Antibody Fv binding to a bacterial hydroxymethylpyrimidine kinase: design review

The target was a bacterial hydroxymethylpyrimidine kinase, an enzyme that phosphorylates a pyrimidine precursor on the pathway to thiamine. The binder was an antibody Fv, made of one heavy-chain and one light-chain variable domain. The structures and binding effects described here were all computed, not measured, so none of them should be taken as an experimental result. Residues are numbered sequentially along each chain as shown.

Target sequence: MRYNALSIAGTDPSGGAGIQADLKTFSALGVYGTTVMTALVAQNTCGVHSVYDLSPDFVAAQLDAVLSDVRIDSAKIGMLSNASIIDVVCDKLQQYPIPFVVLDTVMLAKSGDPLLQPDAIDKMFTQLLPPR

Starting binder, heavy chain then light chain: VH: QVQLTESGPGLVAPSQSLSITCTVSGFSLSKHSMHWVRQPPGKGLEWLVVIYSMGSARYNSALKSRLSISKDNSKSQVFLKMNSLQTDDTAMYYCARSDSFDYWGQGTTLTVSS VL: DIELTQSPATLSVTPGDSVSLSCRASQSISNNLHWYQQKSHESPRLLIKYMFERESGIPSRFSGSGSGTDFTLSINSVETEDFGMYFCQQIYDYPYTFGGGTKLEIK

Folding the sequences together gives this model.
């Protein structure tokens, strides 16, 4: 039985996080991996230099392309850079329900920002996936 | 082929309510978000609200208590309602498509006057 | 709210001149900026989306550039149909605010 997973995140060209790391993990576990890219990030192991957000319309188009064709068993949601991308992702996950959706807080810690505040994480989860 | 057309009452008295309609063609409201933007005469543009494909909405917080948005996908129509109109609500009202704002209607004028 | 400051307020030029219009955001908005042209009695017309992506049908003399907070619309060799108002808009966070505009007028 093939397990199909989706990564919704920005890139990490250093390979240590983002959709790059998620695809490596899916492949290592024998999971069929799919991706929806939300941002291009110019970063190395020392930090983030610049961010180029993908348009919310194109994030939506990627979600349509994947979710209309591939039955997804679980999704991992990483860095979402702005309010409109968050709202578009939430809108599409209402249209295409996924059994298991996980918010990956590791992406927040990799930026060197210690997000140890439970209310910030809880607000992000409530805003991102409240009707799940 | 993509068209957006706003329609509304034109002239309204203060304290009354506005209801304006954006009728679209050449695309589906089930696949595109829609925005309302207004422009007072001789002034700049003010974003009001977005409605997404599944019906969730985000409002300009300055106007949120007075605004509501809804749509009917089968009629290809988006509806804006604004309560408690005042003279400074006098403006051209536009609908626009998607977060790229690639298509705009021609606008409908609202005048709020006693 | 994210404020957008456009400068100059008015730019008077002769057809054939090359010009730059500035839009500055009160915080970083990455590439989340649109540019519009608006002629008298018309709706806004999208020129450039997401900082540098020229919309289909827009002449190649229009281009966008910038970096996070400072954005520029460039018009190489202004033509007579280019005169009018130019607005920037951020689409990074609600409300999706617009700049005050730059009027491009004939000298």
């Amino acid at each position: 039985m093939r397990y199909n997973a989706l990564s919704i995140a920005g890139t990490d060209p250093s390979g240590g996080a983002g959709i790059q790391a998620d695809l490596k993990t899916f492949s290592a576990l024998g999971v069929y991996g799919t991706t929806v890219m939300t941002a291009l990030v110019a970063q190395n192991t020392c930090g983030v230099h610049s961010v180029y957000d993908l348009s919310p319309d194109f994030v939506a188009a990627q979600l349509d392309a994947v979710l209309s064709d591939v039955r997804i068993d679980s999704a991992k949601i990483g860095m979402l850079s702005n309010a409109s991308i968050i709202d578009v992702v939430c809108d599409k996950l209402q249209q295409y329900p996924i059994p298991f959706v996980v918010l990956d807080t590791v992406m927040l810690a990799k930026s060197g920002d210690p997000l140890l505040q439970p209310d910030a994480i809880d607000k992000m989860f409530t805003q991102l996936l409240p009707p799940r | 082929q993509v068209q957006l057309t706003e329609s509304g009452p034109g002239l309204v008295a203060p304290s009354q309510s506005l209801s304006i309609t954006c009728t679209v063609s050449g695309f589906s409201l089930s696949k595109h978000s829609m925005h309302w933007v207004r422009q007072p005469p001789g002034k700049g543009l003010e974003w009001l609200v977005v409605i997404y494909s599944m019906g969730s909405a985000r409002y300009n917080s300055a106007l949120k208590s007075r605004l509501s948005i809804s749509k009917d996908n089968s009629k290809s129509q988006v509806f804006l309602k604004m309560n408690s109109l005042q003279t400074d609500d006098t403006a051209m009202y536009y609908c626009a498509r998607s977060d790229s704002f690639d298509y705009w209607g021609q606008g409908t004028t609202l005048t709020v006057s006693s | 709210d994210i404020e957008l400051t456009q400068s100059p307020a008015t730019l008077s030029v002769t057809p054939g001149d090359s010009v730059s219009l500035s839009c500055r955001a009160s915080q970083s908005i990455s590439n989340n900026l649109h540019w519009y042209q608006q002629k008298s009695h018309e709706s806004p017309r999208l020129l450039i989306k997401y900082m540098f992506e020229r919309e289909s049908g827009i002449p190649s003399r229009f281009s966008g550039s910038g970096s996070g907070t400072d954005f520029t619309l460039s018009i190489n060799s202004v033509e007579t149909e280019d005169f009018g108002m130019y607005f920037c808009q951020q689409i990074y966070d609600y409300p999706y605010t617009f700049g005050g505009g730059t009027k491009l007028e004939i000298k």

The site combined a strand (Val51 to Asp53), the loop and helix start after it (Ser55 to Asp57), and a second helix carrying Asp87, Asp91, Gln94 and Gln95, with Ser81 to Ala83 leading into it. It was notably acidic. In the starting model, heavy-chain Tyr52, Met54 and Arg58 lay along the second helix, with Arg58 forming a salt bridge to target Asp87. Heavy-chain Asp99 and Ser100 sat near target Pro56 and Asp57. The light chain covered the strand with Ser30, Asn31, Asn32 and Phe52, reached Ser55 and Pro56 with Tyr50, and met Asn82, Ala83 and Asp87 with Tyr92 and Tyr94.

The first mutant carried N31I in the light chain, and it was predicted to leave the stability of the complex about the same. Asn31 had rested against target Tyr52 and hydrogen-bonded to the backbone of Asp53; Ile31 kept only nonpolar contact with Asp53. Light-chain Ser30 and Tyr92 gained hydrogen bonds to target Asp53 and the Ser81 backbone, while heavy-chain Ser100 lost its bond to Asp57. These gains may have offset the lost polar contact. The starting design remained the current lead.

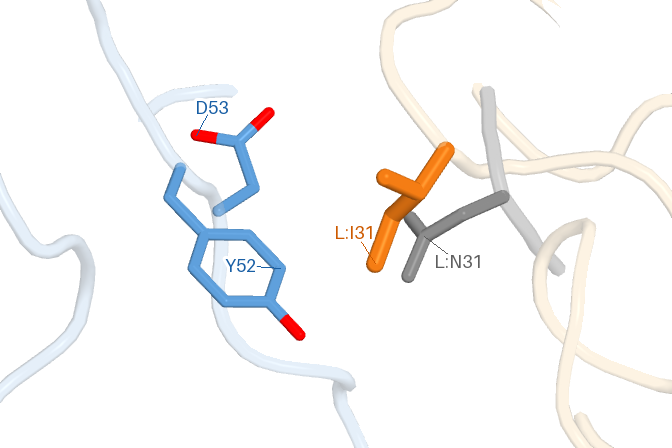
Close-up of light-chain N31I, with the old side chain gray, the new one orange, and target residues Tyr52 and Asp53 blue. Each close-up shows one of several predicted models, with close polar atoms joined by dashes; some don't hold up in repeat predictions, and the text doesn't count them.

The next mutant combined heavy-chain R58K with light-chain D93E, Y94F and Y96S. It was predicted to destabilize the complex by a large margin, and the current lead stayed in place. Before the change, Arg58 held its salt bridge to target Asp87, Tyr94 touched Ala83 and hydrogen-bonded to Asp87, and Asp93 and Tyr96 made only marginal contact. The mutant gave no reliable binding pose, so its new contacts cannot be read. Phe94 lacks the hydroxyl that Tyr94 could offer Asp87, which may have contributed, but the four mutations were not separated.

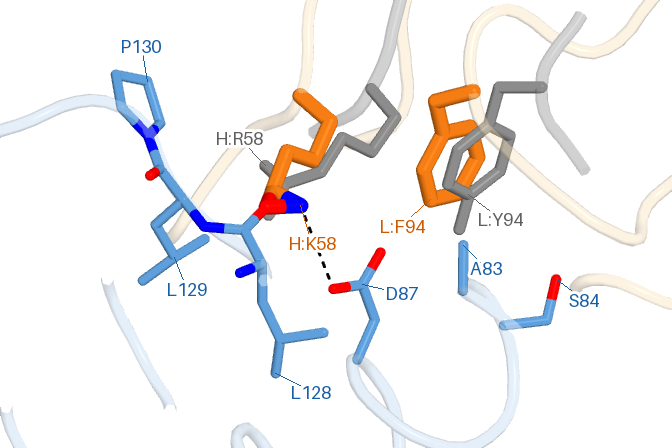
Close-up of heavy-chain R58K and light-chain Y94F, with target residues including Ala83, Ser84 and Asp87.

Heavy-chain Y52L and light-chain Y92D were then tested together, and this pair too was predicted to destabilize the complex strongly. The current lead was unchanged. Tyr52 had lain against target Asp87 and Asp91, and Tyr92 against Asn82. Again the model could not place the mutant with confidence. Asp92 added negative charge to a binder facing an acidic surface, a plausible cost, though the pair does not show which mutation did the harm.

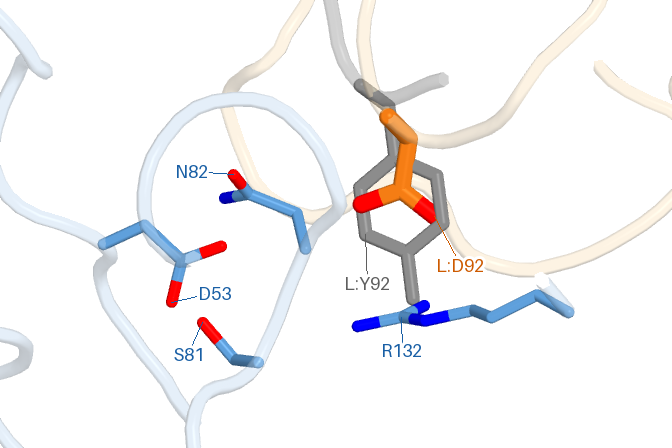
Close-up of light-chain Y92D, with target residues including Asp53, Ser81 and Asn82.

A light-chain pair followed, F52L with Y94N. The complex was predicted to be far less stable, so the current lead was kept. Phe52 had covered target Tyr52, while Tyr94 had combined contact to Ala83 with a hydrogen bond to Asp87. No trustworthy pose emerged for the mutant. Both replacements are smaller and neither is aromatic, so lost contact area is a reasonable suspicion, without saying which position mattered more.

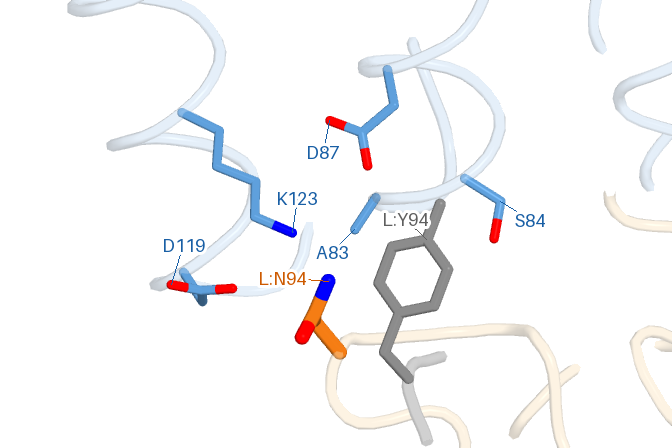
Close-up of light-chain Y94N, with target residues including Ala83, Ser84 and Asp87.

The heavy-chain S53H mutant carried a single mutation and was predicted to destabilize the complex severely, leaving the current lead as it was. Ser53 had been at the edge of the interface, making slight contact with target Asp91. With His53 the predicted pose was unreliable, and the old contacts do not explain so large an effect.

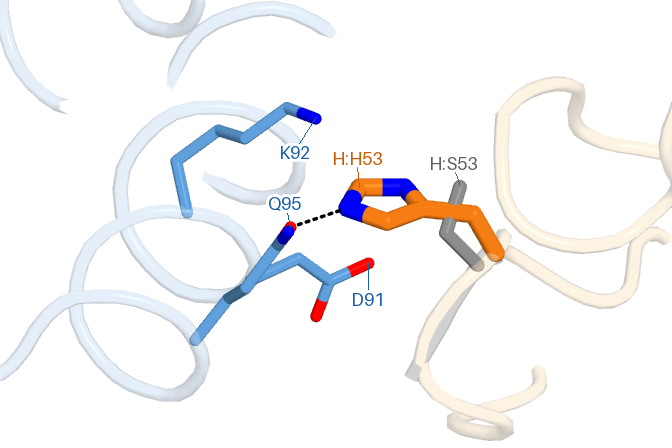
Close-up of heavy-chain S53H beside target residues Asp91, Lys92 and Gln95.

Light-chain N32K and Y50I came next, and together they were predicted neither to stabilize nor to destabilize the complex appreciably. The current lead was retained. Asn32 had hydrogen-bonded to target Asp53, and Lys32 now lay against that same residue. Tyr50 had covered Ser55 and Pro56, whereas Ile50 kept only a slight contact with Asp53. The pose shifted, and light-chain Asn31 and Phe52 both came away from target Tyr52. Lysine's positive charge near Asp53 may have compensated for some of the lost contact.

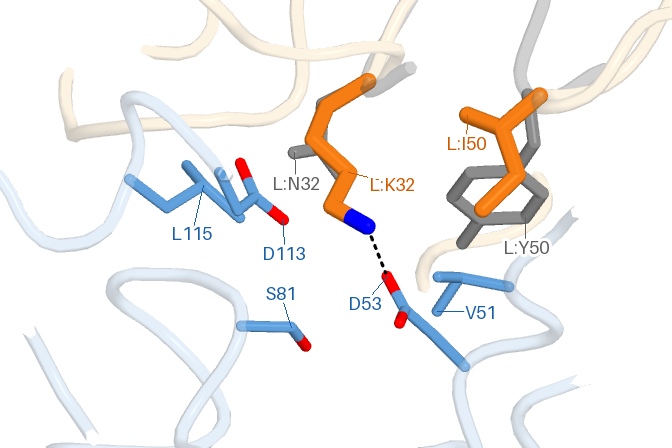
Close-up of light-chain N32K and Y50I near target residues Val51, Asp53 and Ser81, with the old binder laid onto the new pose.

Heavy-chain S53Y was again a single mutation at position 53, and it was predicted to stabilize the complex clearly. This mutant became the current lead. Where Ser53 had only grazed target Asp91, Tyr53 spread over Ala60, Val88, Asp91 and Lys92, hydrogen-bonded to Asp57, and made a backbone hydrogen bond to Asp91. Neighboring heavy-chain Ser56 also gained contact and hydrogen bonds with Asp91, while heavy-chain Ser100 lost its bond to Asp57. The likely benefit was a large side chain, partly nonpolar and partly polar, on a surface that offers both kinds of partner.

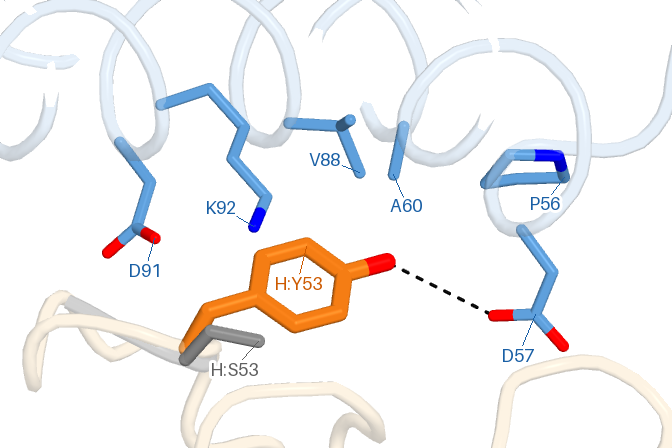
Close-up of heavy-chain S53Y with target residues Asp57, Ala60, Val88, Asp91 and Lys92, and the old binder laid onto the new pose.

From this new lead, heavy-chain M54S was combined with light-chain E53I, and the mutant was predicted to destabilize the complex. It was not carried forward. Met54 had covered target Asp91, Gln94 and Gln95 while its backbone bonded to Asp91. Ser54 kept the backbone bond and added a side-chain one to Asp91, but lost the contact with both glutamines. Light-chain position 53 stayed marginal, near target Tyr52, before and after. Heavy-chain Tyr53 and Ser56 also lost backbone bonds to Asp91. Serine's small size probably contributed, though E53I was present too.

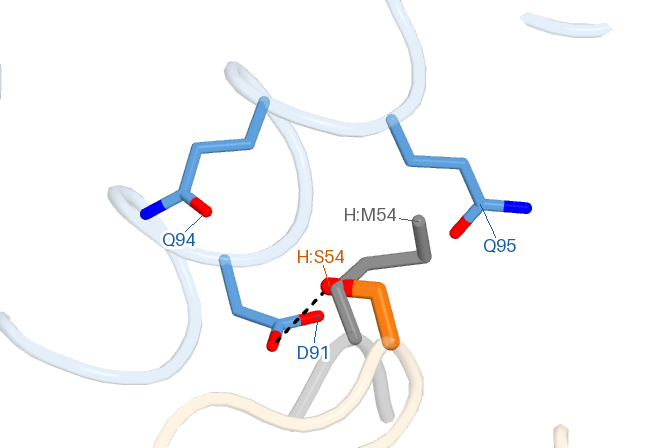
Close-up of heavy-chain M54S with target residues Asp91, Gln94 and Gln95.

Heavy-chain D99W was paired with light-chain Y96N, a mutant predicted to stabilize the complex, and it became the current lead. Asp99 had touched only target Pro56. Trp99 covered Pro56, Asp57 and Ser84 and made a backbone hydrogen bond to Asp57. Light-chain Tyr96 had been marginal near Ser84, and Asn96 made no lasting contact. Heavy-chain Arg58 lost some contact with Asp87. The broad aromatic side chain of Trp99 offers the more visible explanation, but the two mutations were not tested apart.

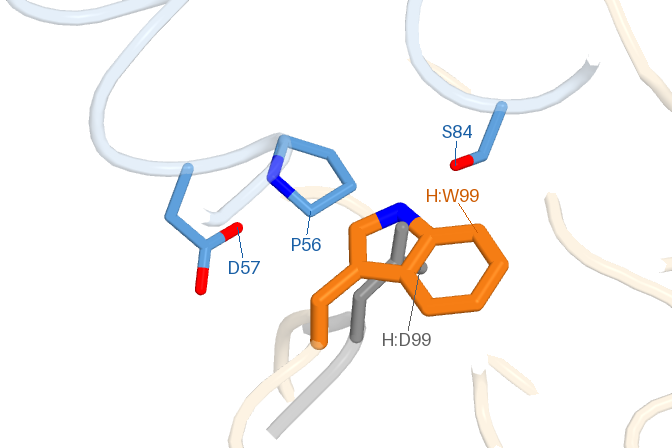
Close-up of heavy-chain D99W with target residues Pro56, Asp57 and Ser84.

Four mutations came together next: heavy-chain Y52L, S56N and S98K, and light-chain Y92Q. The combination was predicted to stabilize the complex further, and it replaced the current lead. Leu52 kept the contacts Tyr52 had made with target Asp87, Val88 and Asp91. Asn56 exchanged the Ser56 contacts for hydrogen bonds to Asp91 and Gln94. Lys98 lay against Asp57, which Ser98 had scarcely reached, and light-chain Gln92 hydrogen-bonded to the Ser81 backbone. Light-chain Tyr50 and Ile91 gained contact with Pro56, while Tyr94 lost contact with Ser84. Opposite charge between Lys98 and Asp57 may have helped, but the gain belongs to the set.

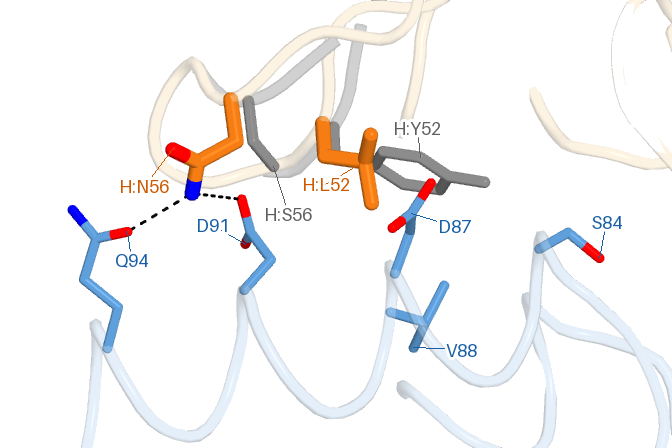
Close-up of heavy-chain Y52L and S56N with target residues Asp87, Val88, Asp91 and Gln94.

The heavy-chain W99F mutant was predicted to match the current lead in stability, so the lead did not change. Phe99 kept every contact Trp99 had made, with target Pro56, Asp57, Ser84 and Val88, including the backbone bond to Asp57. Heavy-chain Ser100 gained a backbone bond to Asp57, and Leu52 lost touch with Val88. Either aromatic ring seems able to fill this space.

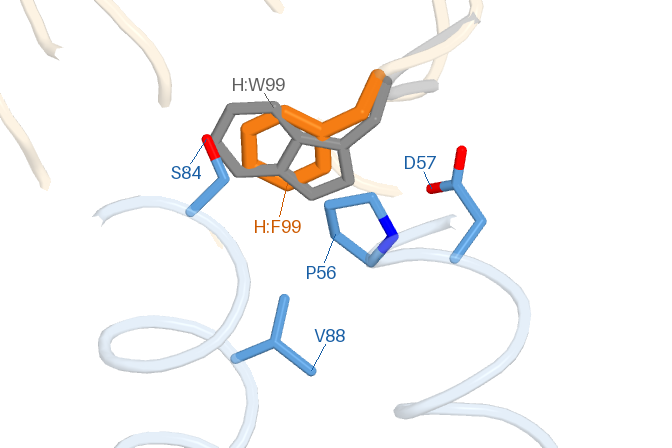
Close-up of heavy-chain W99F with target residues Pro56, Asp57, Ser84 and Val88, and the old binder laid onto the new pose.

Heavy-chain M54Q, tested alone, was likewise predicted to have little effect on the stability of the complex, and the current lead was kept. Gln54 preserved the backbone bond to target Asp91 and the contact with Asp91 and Gln95. It lost contact with Gln94 but gained a hydrogen bond to Gln95. Glutamine is similar in length to methionine, which may be why the exchange cost little.

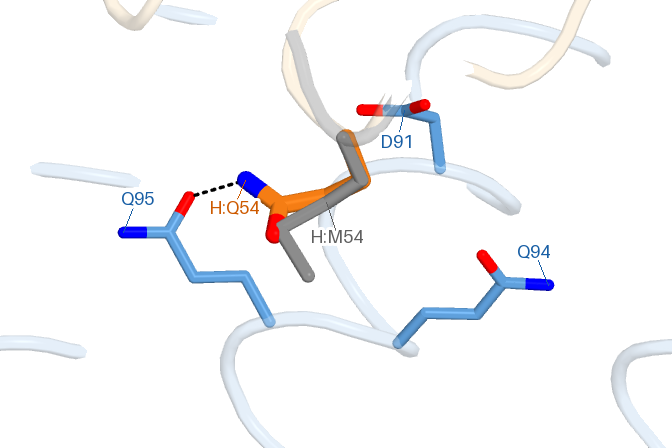
Close-up of heavy-chain M54Q with target residues Asp91, Gln94 and Gln95, and the old binder laid onto the new pose.

M54Q then returned with heavy-chain N56G and K98S and light-chain Q92D. This mutant was predicted to destabilize the complex, and the current lead stood. Gly56 lost the hydrogen bonds Asn56 had made to target Asp91 and Gln94, Ser98 fell back to slight contact with Asp57, and Asp92 put a negative charge near Asp53, although its backbone bonded to that of Ala83. Since M54Q alone had been neutral, the loss more likely came from the other three mutations, whose shares are unknown.

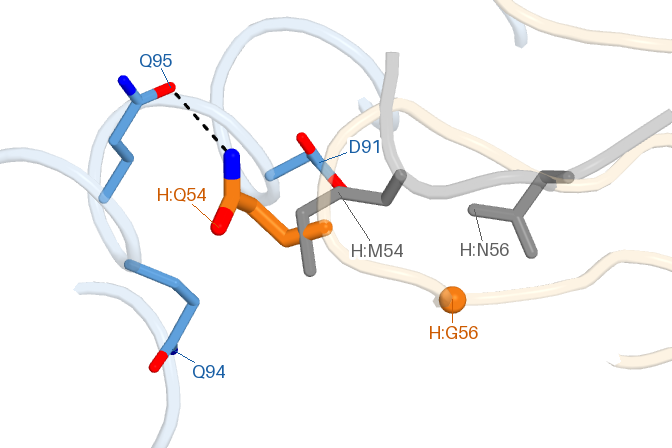
Close-up of heavy-chain M54Q and N56G with target residues Asp91, Gln94 and Gln95.

The last mutant joined heavy-chain M54I to W99V, and it was predicted to destabilize the complex heavily, so it was set aside. Ile54 kept its backbone bond to target Asp91 and its contacts with Gln94 and Gln95, but its side chain no longer covered Asp91. Val99 touched only Pro56, losing Asp57, Ser84, Val88 and the backbone bond. Valine's small size probably mattered, though M54I may have added to the damage.

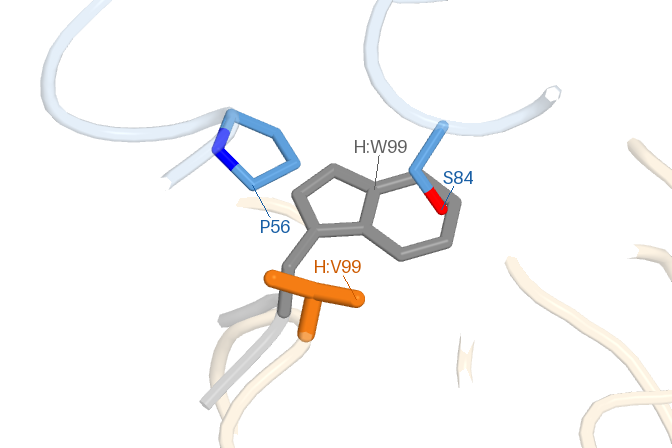
Close-up of heavy-chain W99V with target residues Pro56 and Ser84, and the old binder laid onto the new pose.

The overall best design was therefore the mutant that introduced Y52L, S56N, S98K and Y92Q on top of S53Y, D99W and Y96N. It was predicted to be far more stable in complex than the starting design.

Final binder, heavy chain then light chain: VH: QVQLTESGPGLVAPSQSLSITCTVSGFSLSKHSMHWVRQPPGKGLEWLVVILYMGNARYNSALKSRLSISKDNSKSQVFLKMNSLQTDDTAMYYCARKWSFDYWGQGTTLTVSS VL: DIELTQSPATLSVTPGDSVSLSCRASQSISNNLHWYQQKSHESPRLLIKYMFERESGIPSRFSGSGSGTDFTLSINSVETEDFGMYFCQQIQDYPNTFGGGTKLEIK

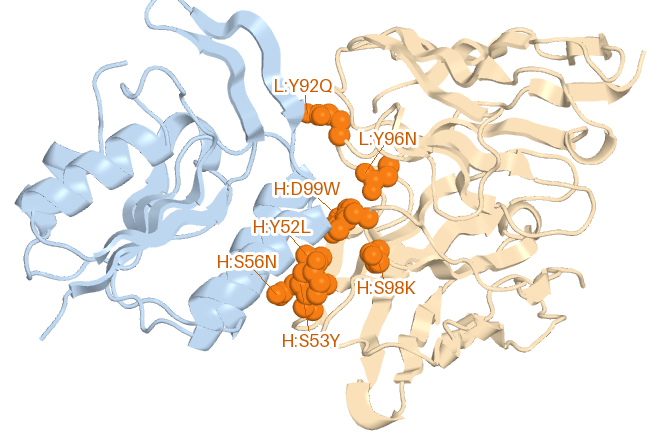
The whole final complex, with the target pale blue, the binder pale orange, and the side chains that differ from the start shown as orange spheres.

For this target, the predictions favor a heavy chain that covers the helix around Asp87, Asp91 and Gln94 and also reaches Pro56 and Asp57. Heavy-chain position 53 gave the clearest lesson: tyrosine helped and histidine hurt, each tested alone, so an aromatic ring by itself is not enough. Position 54 accepted methionine or glutamine, while serine and isoleucine appeared only in losing combinations. Position 99 suited tryptophan or phenylalanine, and the small valine is best avoided, with some doubt because M54I accompanied it. Leucine at 52, asparagine at 56 and lysine at 98 all belong to the best design, but their separate contributions are unknown. Arginine at 58 is worth keeping for its salt bridge to Asp87, although lysine there was never tested alone.

On the light chain, tyrosine at 94 looks valuable for its contact with Ala83 and Asp87; both replacements came in strongly losing combinations. Position 92 is better served by glutamine than aspartate, which appeared in two losing sets and adds negative charge to an already acidic surface. Position 31 tolerated isoleucine, and lysine at 32 with isoleucine at 50 was neutral as a pair, so these offer some freedom. In short, the predictions favor broad side chains against the helices, polar or positive groups near the aspartates, and no added acid or sharp loss of size at the central contacts.